Substitutions in a Nanobody Against a PilZ Domain-Containing Protein

The target is a PilZ domain-containing protein from unclassified Acidobacteriota.

Target sequence: MPEPNRRSSERRRVPRIKVDFPVTVNWGRKQYKWRAEEFSEYGILLVAPQKELVGQEISIQLTLEPPDTPLALQGMVVYSIAAGLGVRFKNVSPQQQAILTHYVQERGIGIAKPSSTKGKQPSA

Starting nanobody, numbered sequentially along the chain: QVQLQESGGGLVQAGDSLRLSCAASGRTVSSLTMGWFRQAPGKEREFVAGIIANSDNTHYADFVKGRFTISRDNVKNTVYLQMNSLKPEDTAVYYCAATEFRLFFSGDDFFDYWGQGTQVTVSS

A model of the two together, with the target as the first chain:
């Protein structure tokens, strides 16, 4: 197996970026207005107190800027921490995936960001 | 730059306990999301346990079933994996891993820094 050791150059890590933008989350009949704090092409860390959502599916509406690109995504809340919820996106269309990948790559590549790498999609 | 060194592996009998240590340098373990992975010969590396940056929130793979516990010691800048009720199936090289991001999932490509691994062998 080529991956049991540390491979800083041979394996692409999943890129993540620090963000600060609003999201609208829907769960059943409830709607929440929260903020994103970390973002990747495969998931999002939300600043949110609602720990009971762990294990639940949610819908997420957000707008990436610039340019204004609205997205409606589905996700599974995988874990909670004191300041947030980790959400894995699910059922992402090829068009949505391309938008997410481009946004993360563009912000990660070196507008004042020292370490940016493209990652491959894990099944997680 | 973060460097990780595992220790505490060895040969034990089924039912025994063993504690692995991961000493970190370069950053405090409290500011890092820390994980343990393992790889048996001929198998893919798999997530064992994780503890999220700036929190006490822990996550475990399903096969752990309450037998293992991840913890931090901020004074020694060390993360532990306490392994109880060991089975022959737990035989593997165990790796410590770290990332600065709180957003992660169980894939090894979400972790940026890796130790060299420590062998755990459980005889029946």
């Amino acid at each position: 197996m080529p991956e049991p050791n540390r491979r800083s150059s041979e394996r692409r890590r999943v890129p993540r970026i620090k963000v600060d933008f609003p999201v609208t989350v829907n769960w059943g009949r409830k709607q929440y207005k929260w903020r994103a704090e970390e973002f990747s092409e495969y998931g999002i860390l939300l600043v949110a107190p609602q720990k009971e959502l762990v294990g639940q599916e949610i819908s997420i509406q957000l707008t990436l800027e610039p340019p204004d690109t609205p997205l409606a995504l589905q996700g599974m809340v995988v874990y909670s921490i004191a300041a947030g919820l980790g959400v894995r996106f699910k059922n992402v269309s090829p068009q949505q995936q391309a938008i997410l990948t481009h946004y993360v790559q563009e912000r990660g590549i070196g507008i004042a960001k020292p370490s940016s790498t493209k990652g491959k999609q894990p099944s997680a | 730059q973060v460097q990780l060194q595992e220790s505490g592996g060895g040969l034990v009998q089924a039912g025994d306990s063993l504690r692995l240590s991961c000493a970190a340098s370069g950053r405090t373990v409290s500011s890092l999301t820390m994980g343990w992975f393992r790889q048996a010969p001929g198998k893919e590396r798999e997530f064992v346990a994780g503890i999220i940056a700036n929190s006490d929130n822990t996550h475990y793979a399903d096969f752990v079933k309450g037998r293992f516990t991840i913890s931090r010691d901020n004074v020694k800048n060390t993360v532990y994996l306490q392994m109880n009720s060991l089975k022959p199936e737990d035989t593997a090289v165990y790796y410590c891993a770290a990332t600065e991001f709180r957003l992660f999932f169980s894939g090894d490509d979400f972790f940026d820094y890796w130790g060299q691994g420590t062998q755990v062998t459980v005889s029946s």

All structures and binding effects described here are predictions, not measurements.

1. The starting nanobody is the first reference, and the candidate substitutes F101→V and F105→L in its CDR3 loop. F101 lies against target R16, K18 and E38, and F105 against target G43, V78, V87 and R88. The modelled interaction gets much weaker, and no reliable placement emerges. Lost aromatic surface may be responsible, but neither substitution can be blamed individually.

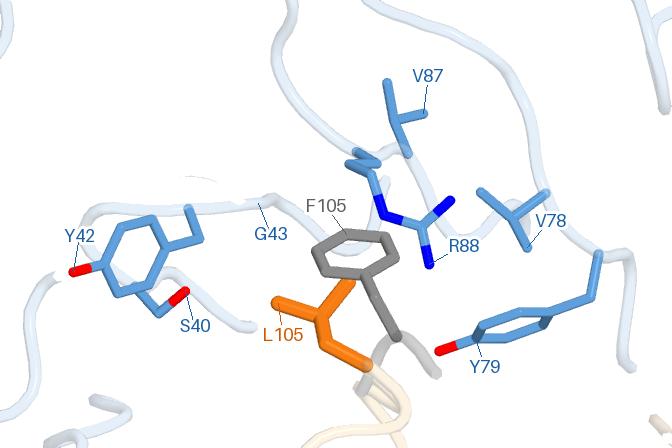
F105→L near target G43, V78, V87 and R88, with the old side chain gray, the new one orange and target residues blue. In every panel, a dashed line is a polar contact in that particular model; the discussion ignores those that don't recur across predictions.

2. This candidate combines I52→L, F101→Y, D108→Y and F110→D. In CDR2, I52 touches target Y79 and I81. F101 meets target R16, K18 and E38, D108 forms a salt bridge with target R11, and F110 covers target V14 and R16. The set is expected to hurt. L52 and Y101 keep the same partners, but the pose moves, the salt bridge goes, and D110 retains only a backbone hydrogen bond to target R16. Together these losses may explain the decline.

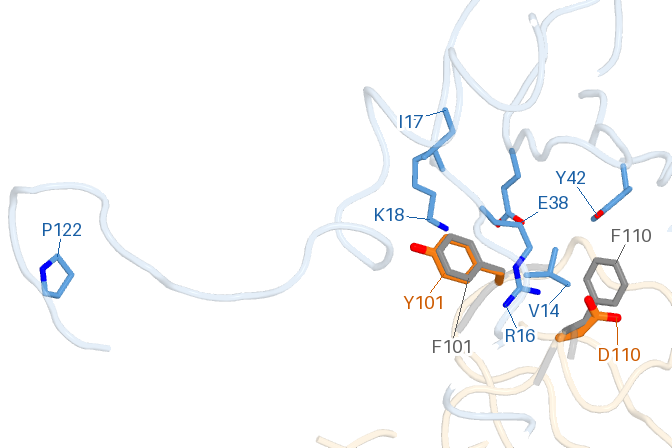
F101→Y and F110→D near target V14, R16, K18 and E38.

3. N57→V replaces a CDR2 residue that touches target I81 and hydrogen-bonds to the backbone of target S80. Predicted binding is essentially unchanged, so the reference stays. Valine keeps the I81 contact but cannot make the hydrogen bond, which appears dispensable.

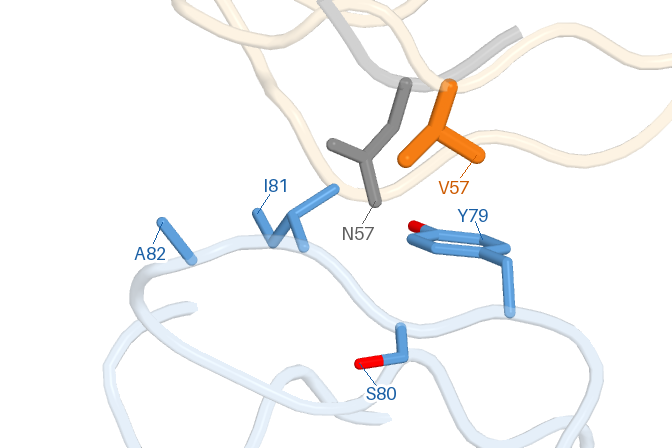
N57→V beside target S80 and I81.

4. Next come N57→R, F105→T, D108→G and D109→E. N57 contacts target S80 and I81, F105 the patch around target V78 and V87, D108 target R11, and D109 target V14. The modelled interaction gets stronger, and this candidate becomes the reference. R57 rests on target Y79, E109 grazes target P15, and T105 and G108 have no lasting partners. In the shifted pose, binder L103 gains contact with target R16 and binder F110 trades target V14 for P15, while binder D112 loses its salt bridge to target R13. The loop may sit better overall, though no single substitution can take the credit.

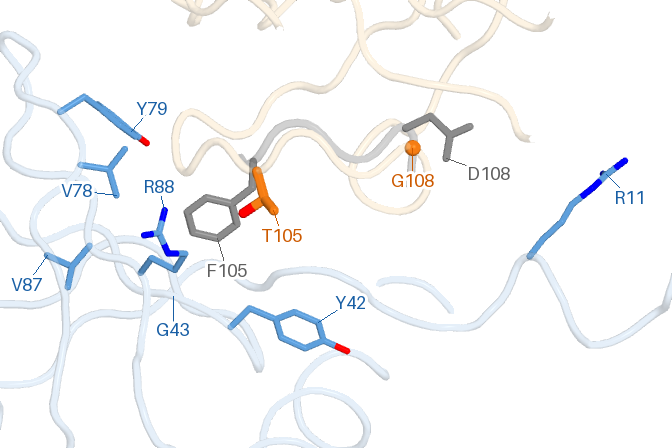
F105→T and D108→G with target R11, V78, V87 and R88.

5. T99→D alters a CDR3 threonine that touches and hydrogen-bonds to target R16. This is expected to hurt badly. The candidate finds no dependable docking position, so contacts offer no explanation, even though aspartate would seem a natural partner for arginine.

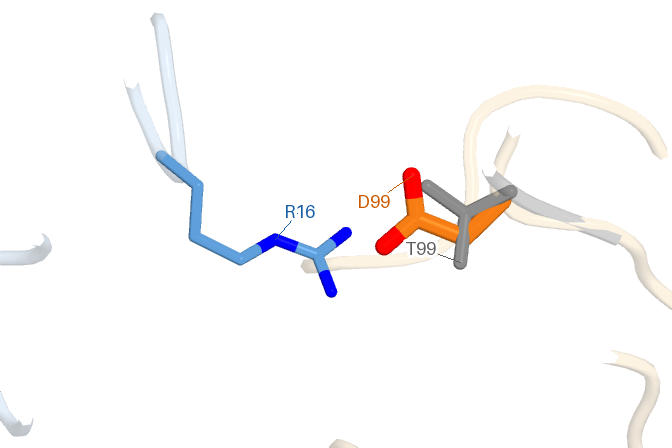
T99→D near target R16, with the candidate laid onto the earlier pose.

6. The candidate pairs R102→K with G108→D. R102 forms salt bridges with target E37 and E38, backbone hydrogen bonds with target E38 and Y79, and contacts with target L45 and I81; G108 has no regular partner. The pair is expected to help, and both are carried forward. K102 preserves those interactions and adds target A83, despite lying near the like charge of target K18. D108 stays unengaged. Lysine may fit this partly acidic, partly hydrophobic site better, although its effect is not isolated.

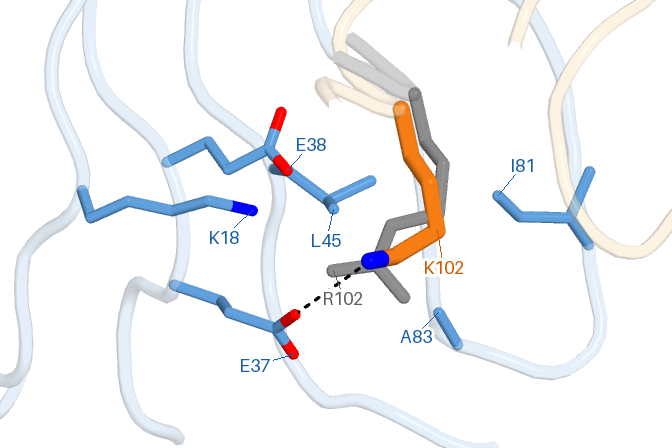
R102→K among target K18, E37, E38, L45, I81 and A83.

7. I52→M, R57→S, S106→E and D108→E are made together. I52 touches target Y79 and I81, R57 touches target Y79, and the other two hold no stable contact. The result is a much weaker modelled interaction. M52 keeps its partners, S57 and E106 have none, and E108 only brushes target R7. Reduced cover over Y79 may contribute, but the contacts hardly account for so large a drop.

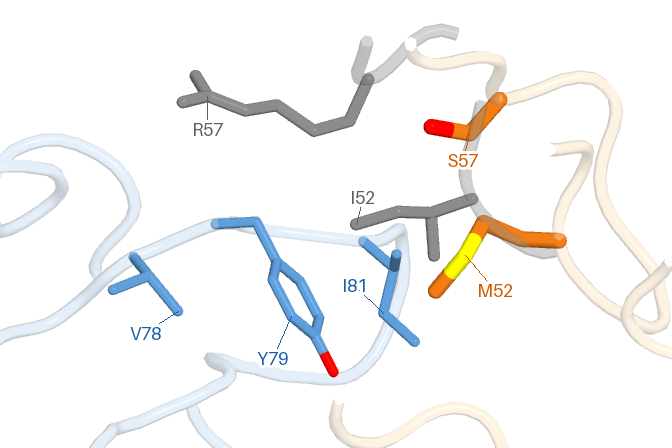
I52→M and R57→S near target Y79 and I81.

8. E100→R reverses the charge of a CDR3 residue in marginal contact with target K18. Predicted binding suffers greatly, and the model cannot settle on a complex. Repulsion near target R16 and K18 is one possible cause, and a disturbed loop shape is another.

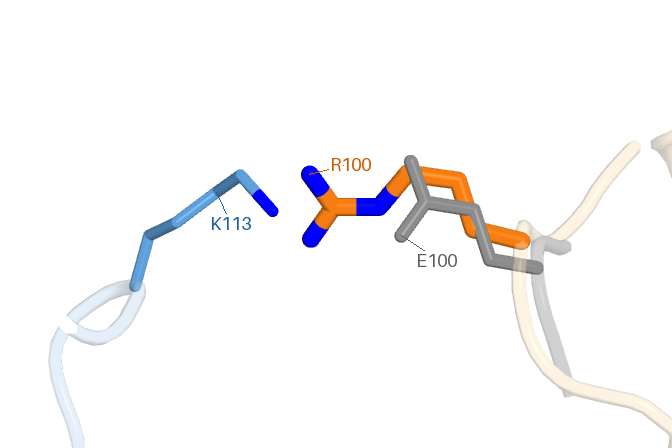
E100→R with target K113, the candidate laid onto the earlier pose.

9. This candidate carries I52→T, F101→Y, L103→F and D108→N. I52 meets target Y79 and I81, F101 spans target R16, I17, K18 and E38, and D108 is free. L103 nestles among target E38, F39, G43, I44 and L45. The modelled interaction weakens sharply, leaving no trustworthy arrangement. A phenyl ring might crowd the leucine's site, but the other substitutions could also be responsible.

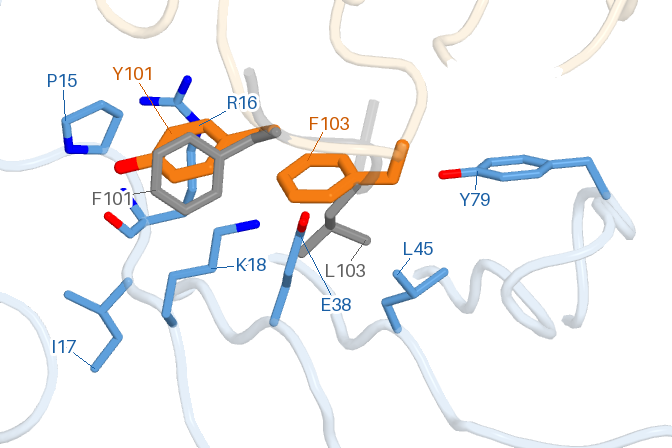
L103→F and F101→Y near target R16, K18, E38 and L45, with the candidate laid onto the earlier pose.

10. T99→D is tried on the present reference, where T99 still hydrogen-bonds to target R16. The substitution is again expected to hurt, though less severely. This time D99 forms a salt bridge with R16, and the pose moves. Both results suggest that a small neutral residue suits this position: a charge pair need not repay the cost of shedding water or rearranging a loop.

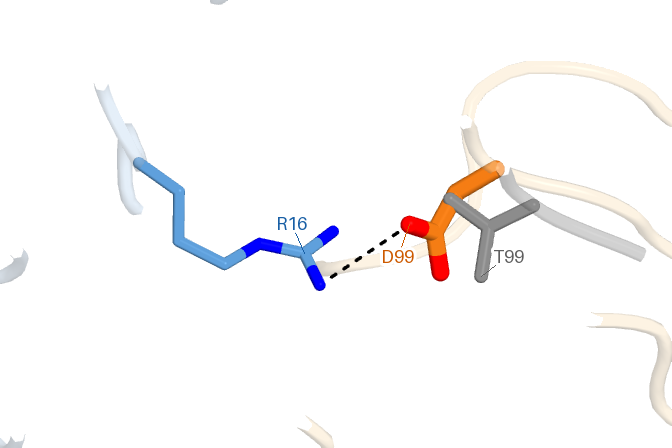
T99→D beside target R16.

11. T105→H changes a residue with no persistent target contact. The modelled interaction strengthens, making this the new reference. With the pose adjusted, H105 lies against target R16 and Y42 and hydrogen-bonds to target S40. Histidine probably suits this spot because it offers a flat surface and a polar nitrogen in one compact ring.

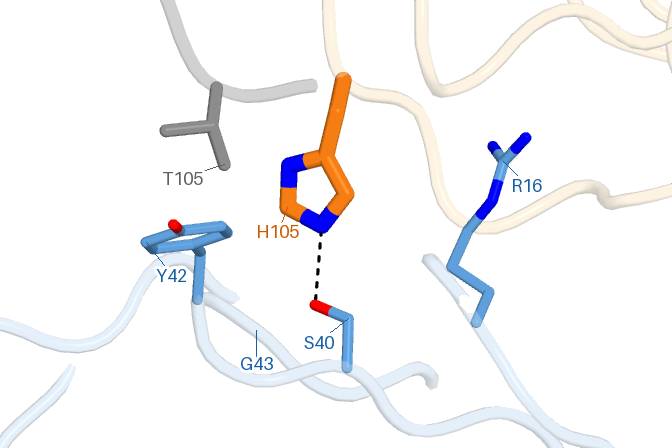
T105→H among target R16, S40 and Y42.

12. R57→V replaces an arginine that now touches both target Y79 and I81. The change is expected to help and is kept. V57 has the same partners in a shifted pose. A short nonpolar side chain may cover them more economically than a flexible, charged one. Valine gave no gain over asparagine in candidate 3, so its advantage may depend on what it replaces and on the surrounding design.

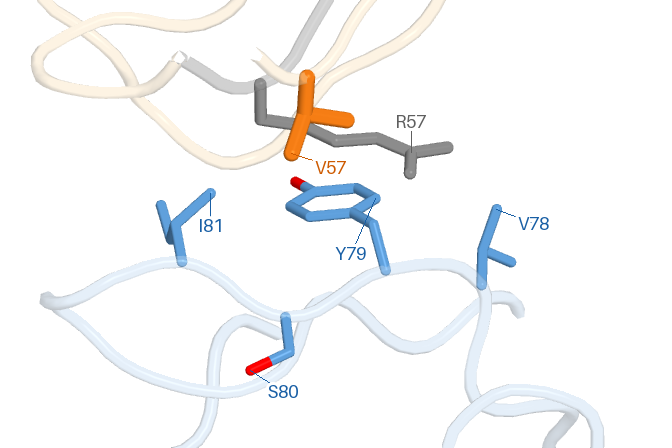
R57→V beside target Y79 and I81.

13. L103→V shortens the side chain set among target E38, F39, G43, I44 and L45, at a position whose backbone hydrogen-bonds to target R16 and E38. The modelled interaction becomes far weaker. V103 touches R16, E38 and I44 but loses F39, G43, L45 and the hydrogen bond to R16. As the pose shifts, binder H105 leaves target R16, and binder D112 gains a salt bridge there that does not compensate. Valine seems too short to fill the site.

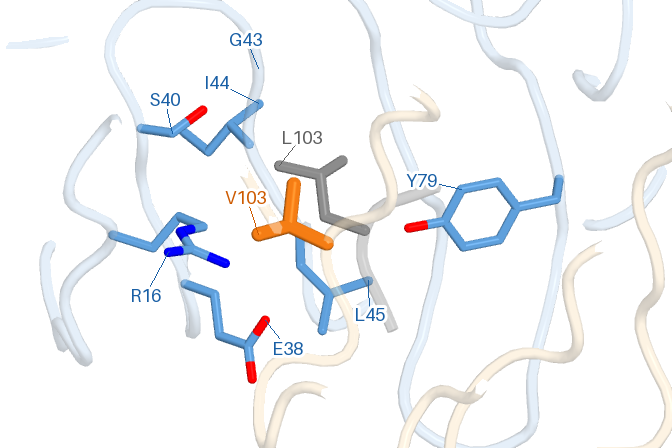
L103→V near target R16, E38, G43, I44 and L45.

14. L103→A trims the same leucine, with the same contacts, to a methyl group. A large loss of predicted binding follows, with no credible placement on the target. Together with the valine result, this suggests that leucine's reach anchors the loop.

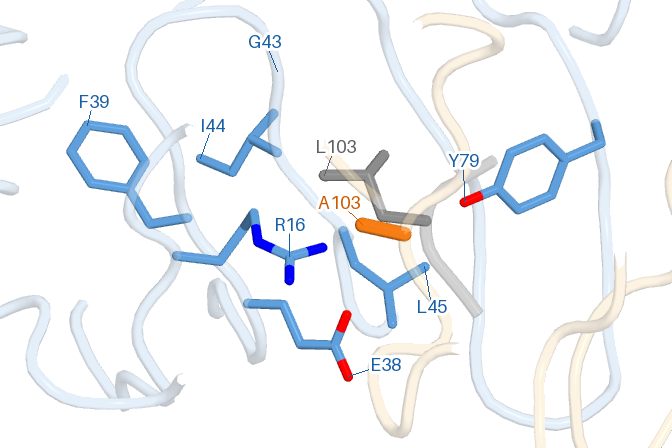
L103→A near target E38, F39, G43, I44 and L45.

15. Y113→G removes a ring at the end of CDR3 that has no sustained target contact. The modelled interaction holds about level, and the reference is retained. The pose moves, but G113 is equally unengaged, so the ring apparently adds little to the interface.

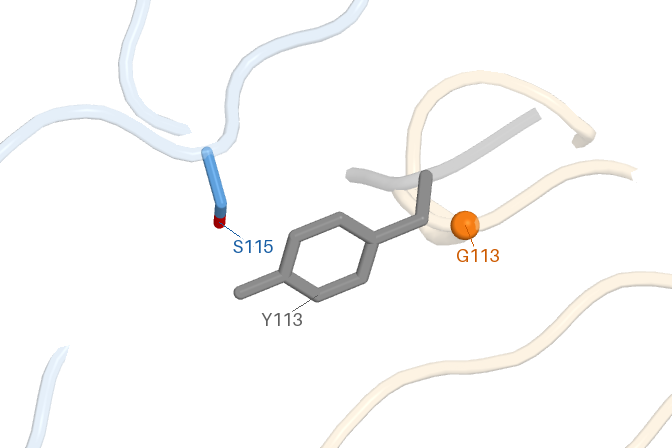
Y113→G with target S115.

16. F110→Q replaces a ring lying against target P15, R16 and Y42, at a position with a backbone hydrogen bond to R16. It is expected to hurt. In an altered pose, Q110 keeps that bond and adds hydrogen bonds to R16 and the backbone of target V14, but loses P15 and Y42. Exposed hydrogen bonds compete with water and may be worth less here than aromatic packing.

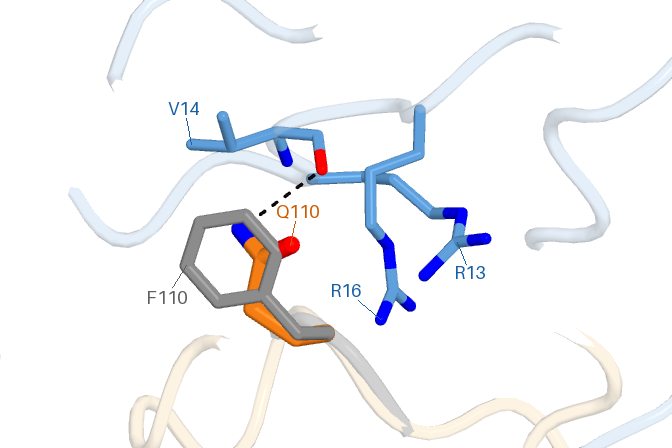
F110→Q near target V14 and R16, with the earlier binder laid onto the new pose.

17. H105→R exchanges the ring that contacts target R16 and Y42 and hydrogen-bonds to target S40. The modelled interaction gets weaker. R105 retains only Y42, perhaps because it is too long to reach S40 neatly and carries the same charge as R16.

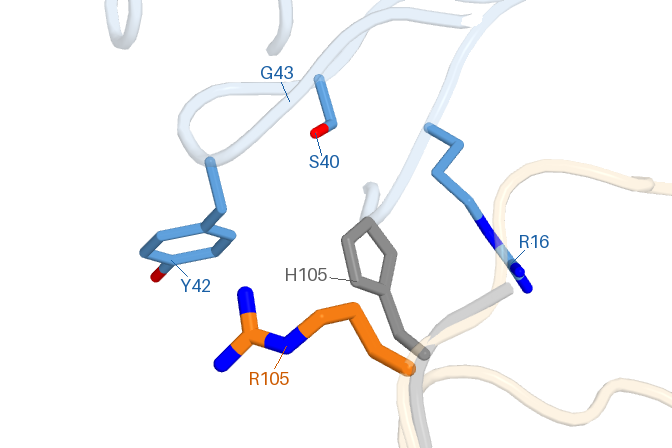
H105→R near target R16, S40 and Y42.

18. Y113→W enlarges a side chain that has no consistent target partner. No appreciable change in binding is predicted, and tyrosine stays. W113 also makes no lasting contact, supporting the view that this position lies outside the interface.

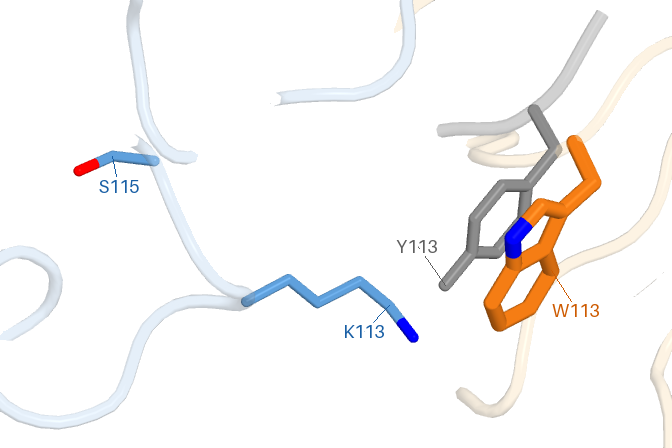
Y113→W with target K113 and S115.

The best design is candidate 12, which has a confidently modelled interface and much stronger predicted binding than the start. Its net substitutions are N57→V, R102→K, F105→H and D109→E.

Final nanobody: QVQLQESGGGLVQAGDSLRLSCAASGRTVSSLTMGWFRQAPGKEREFVAGIIANSDVTHYADFVKGRFTISRDNVKNTVYLQMNSLKPEDTAVYYCAATEFKLFHSGDEFFDYWGQGTQVTVSS

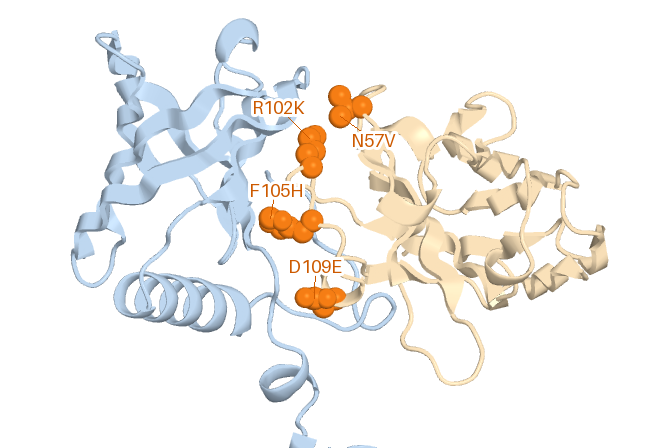
The final complex, with the target pale blue, the binder pale orange and the side chains that differ from the start as orange spheres.

Against this target, the predictions favor a CDR3 anchored by leucine at 103, which fills the site formed by target E38, F39, G43, I44 and L45. The backbone of binder residues 102 to 104 hydrogen-bonds to target R16, E38 and Y79. Lysine suits 102, lying along target L45, I81 and A83, although its earlier salt bridges are absent from the final model.

Around target R16, the predictions favor neutral T99, the rings of F101 and F110, and a histidine at 105 that also reaches target S40 and Y42. The support for F101 is less direct, since it never changes alone. In CDR2, nonpolar I52 and V57 cover target Y79 and I81, while binder position 113 tolerates very different sizes.

The changes to avoid are a shorter side chain at 103, aspartate at 99, arginine at 100 or 105, and a polar replacement for F110. A new salt bridge or hydrogen bond is not expected to help when it comes at the expense of close packing.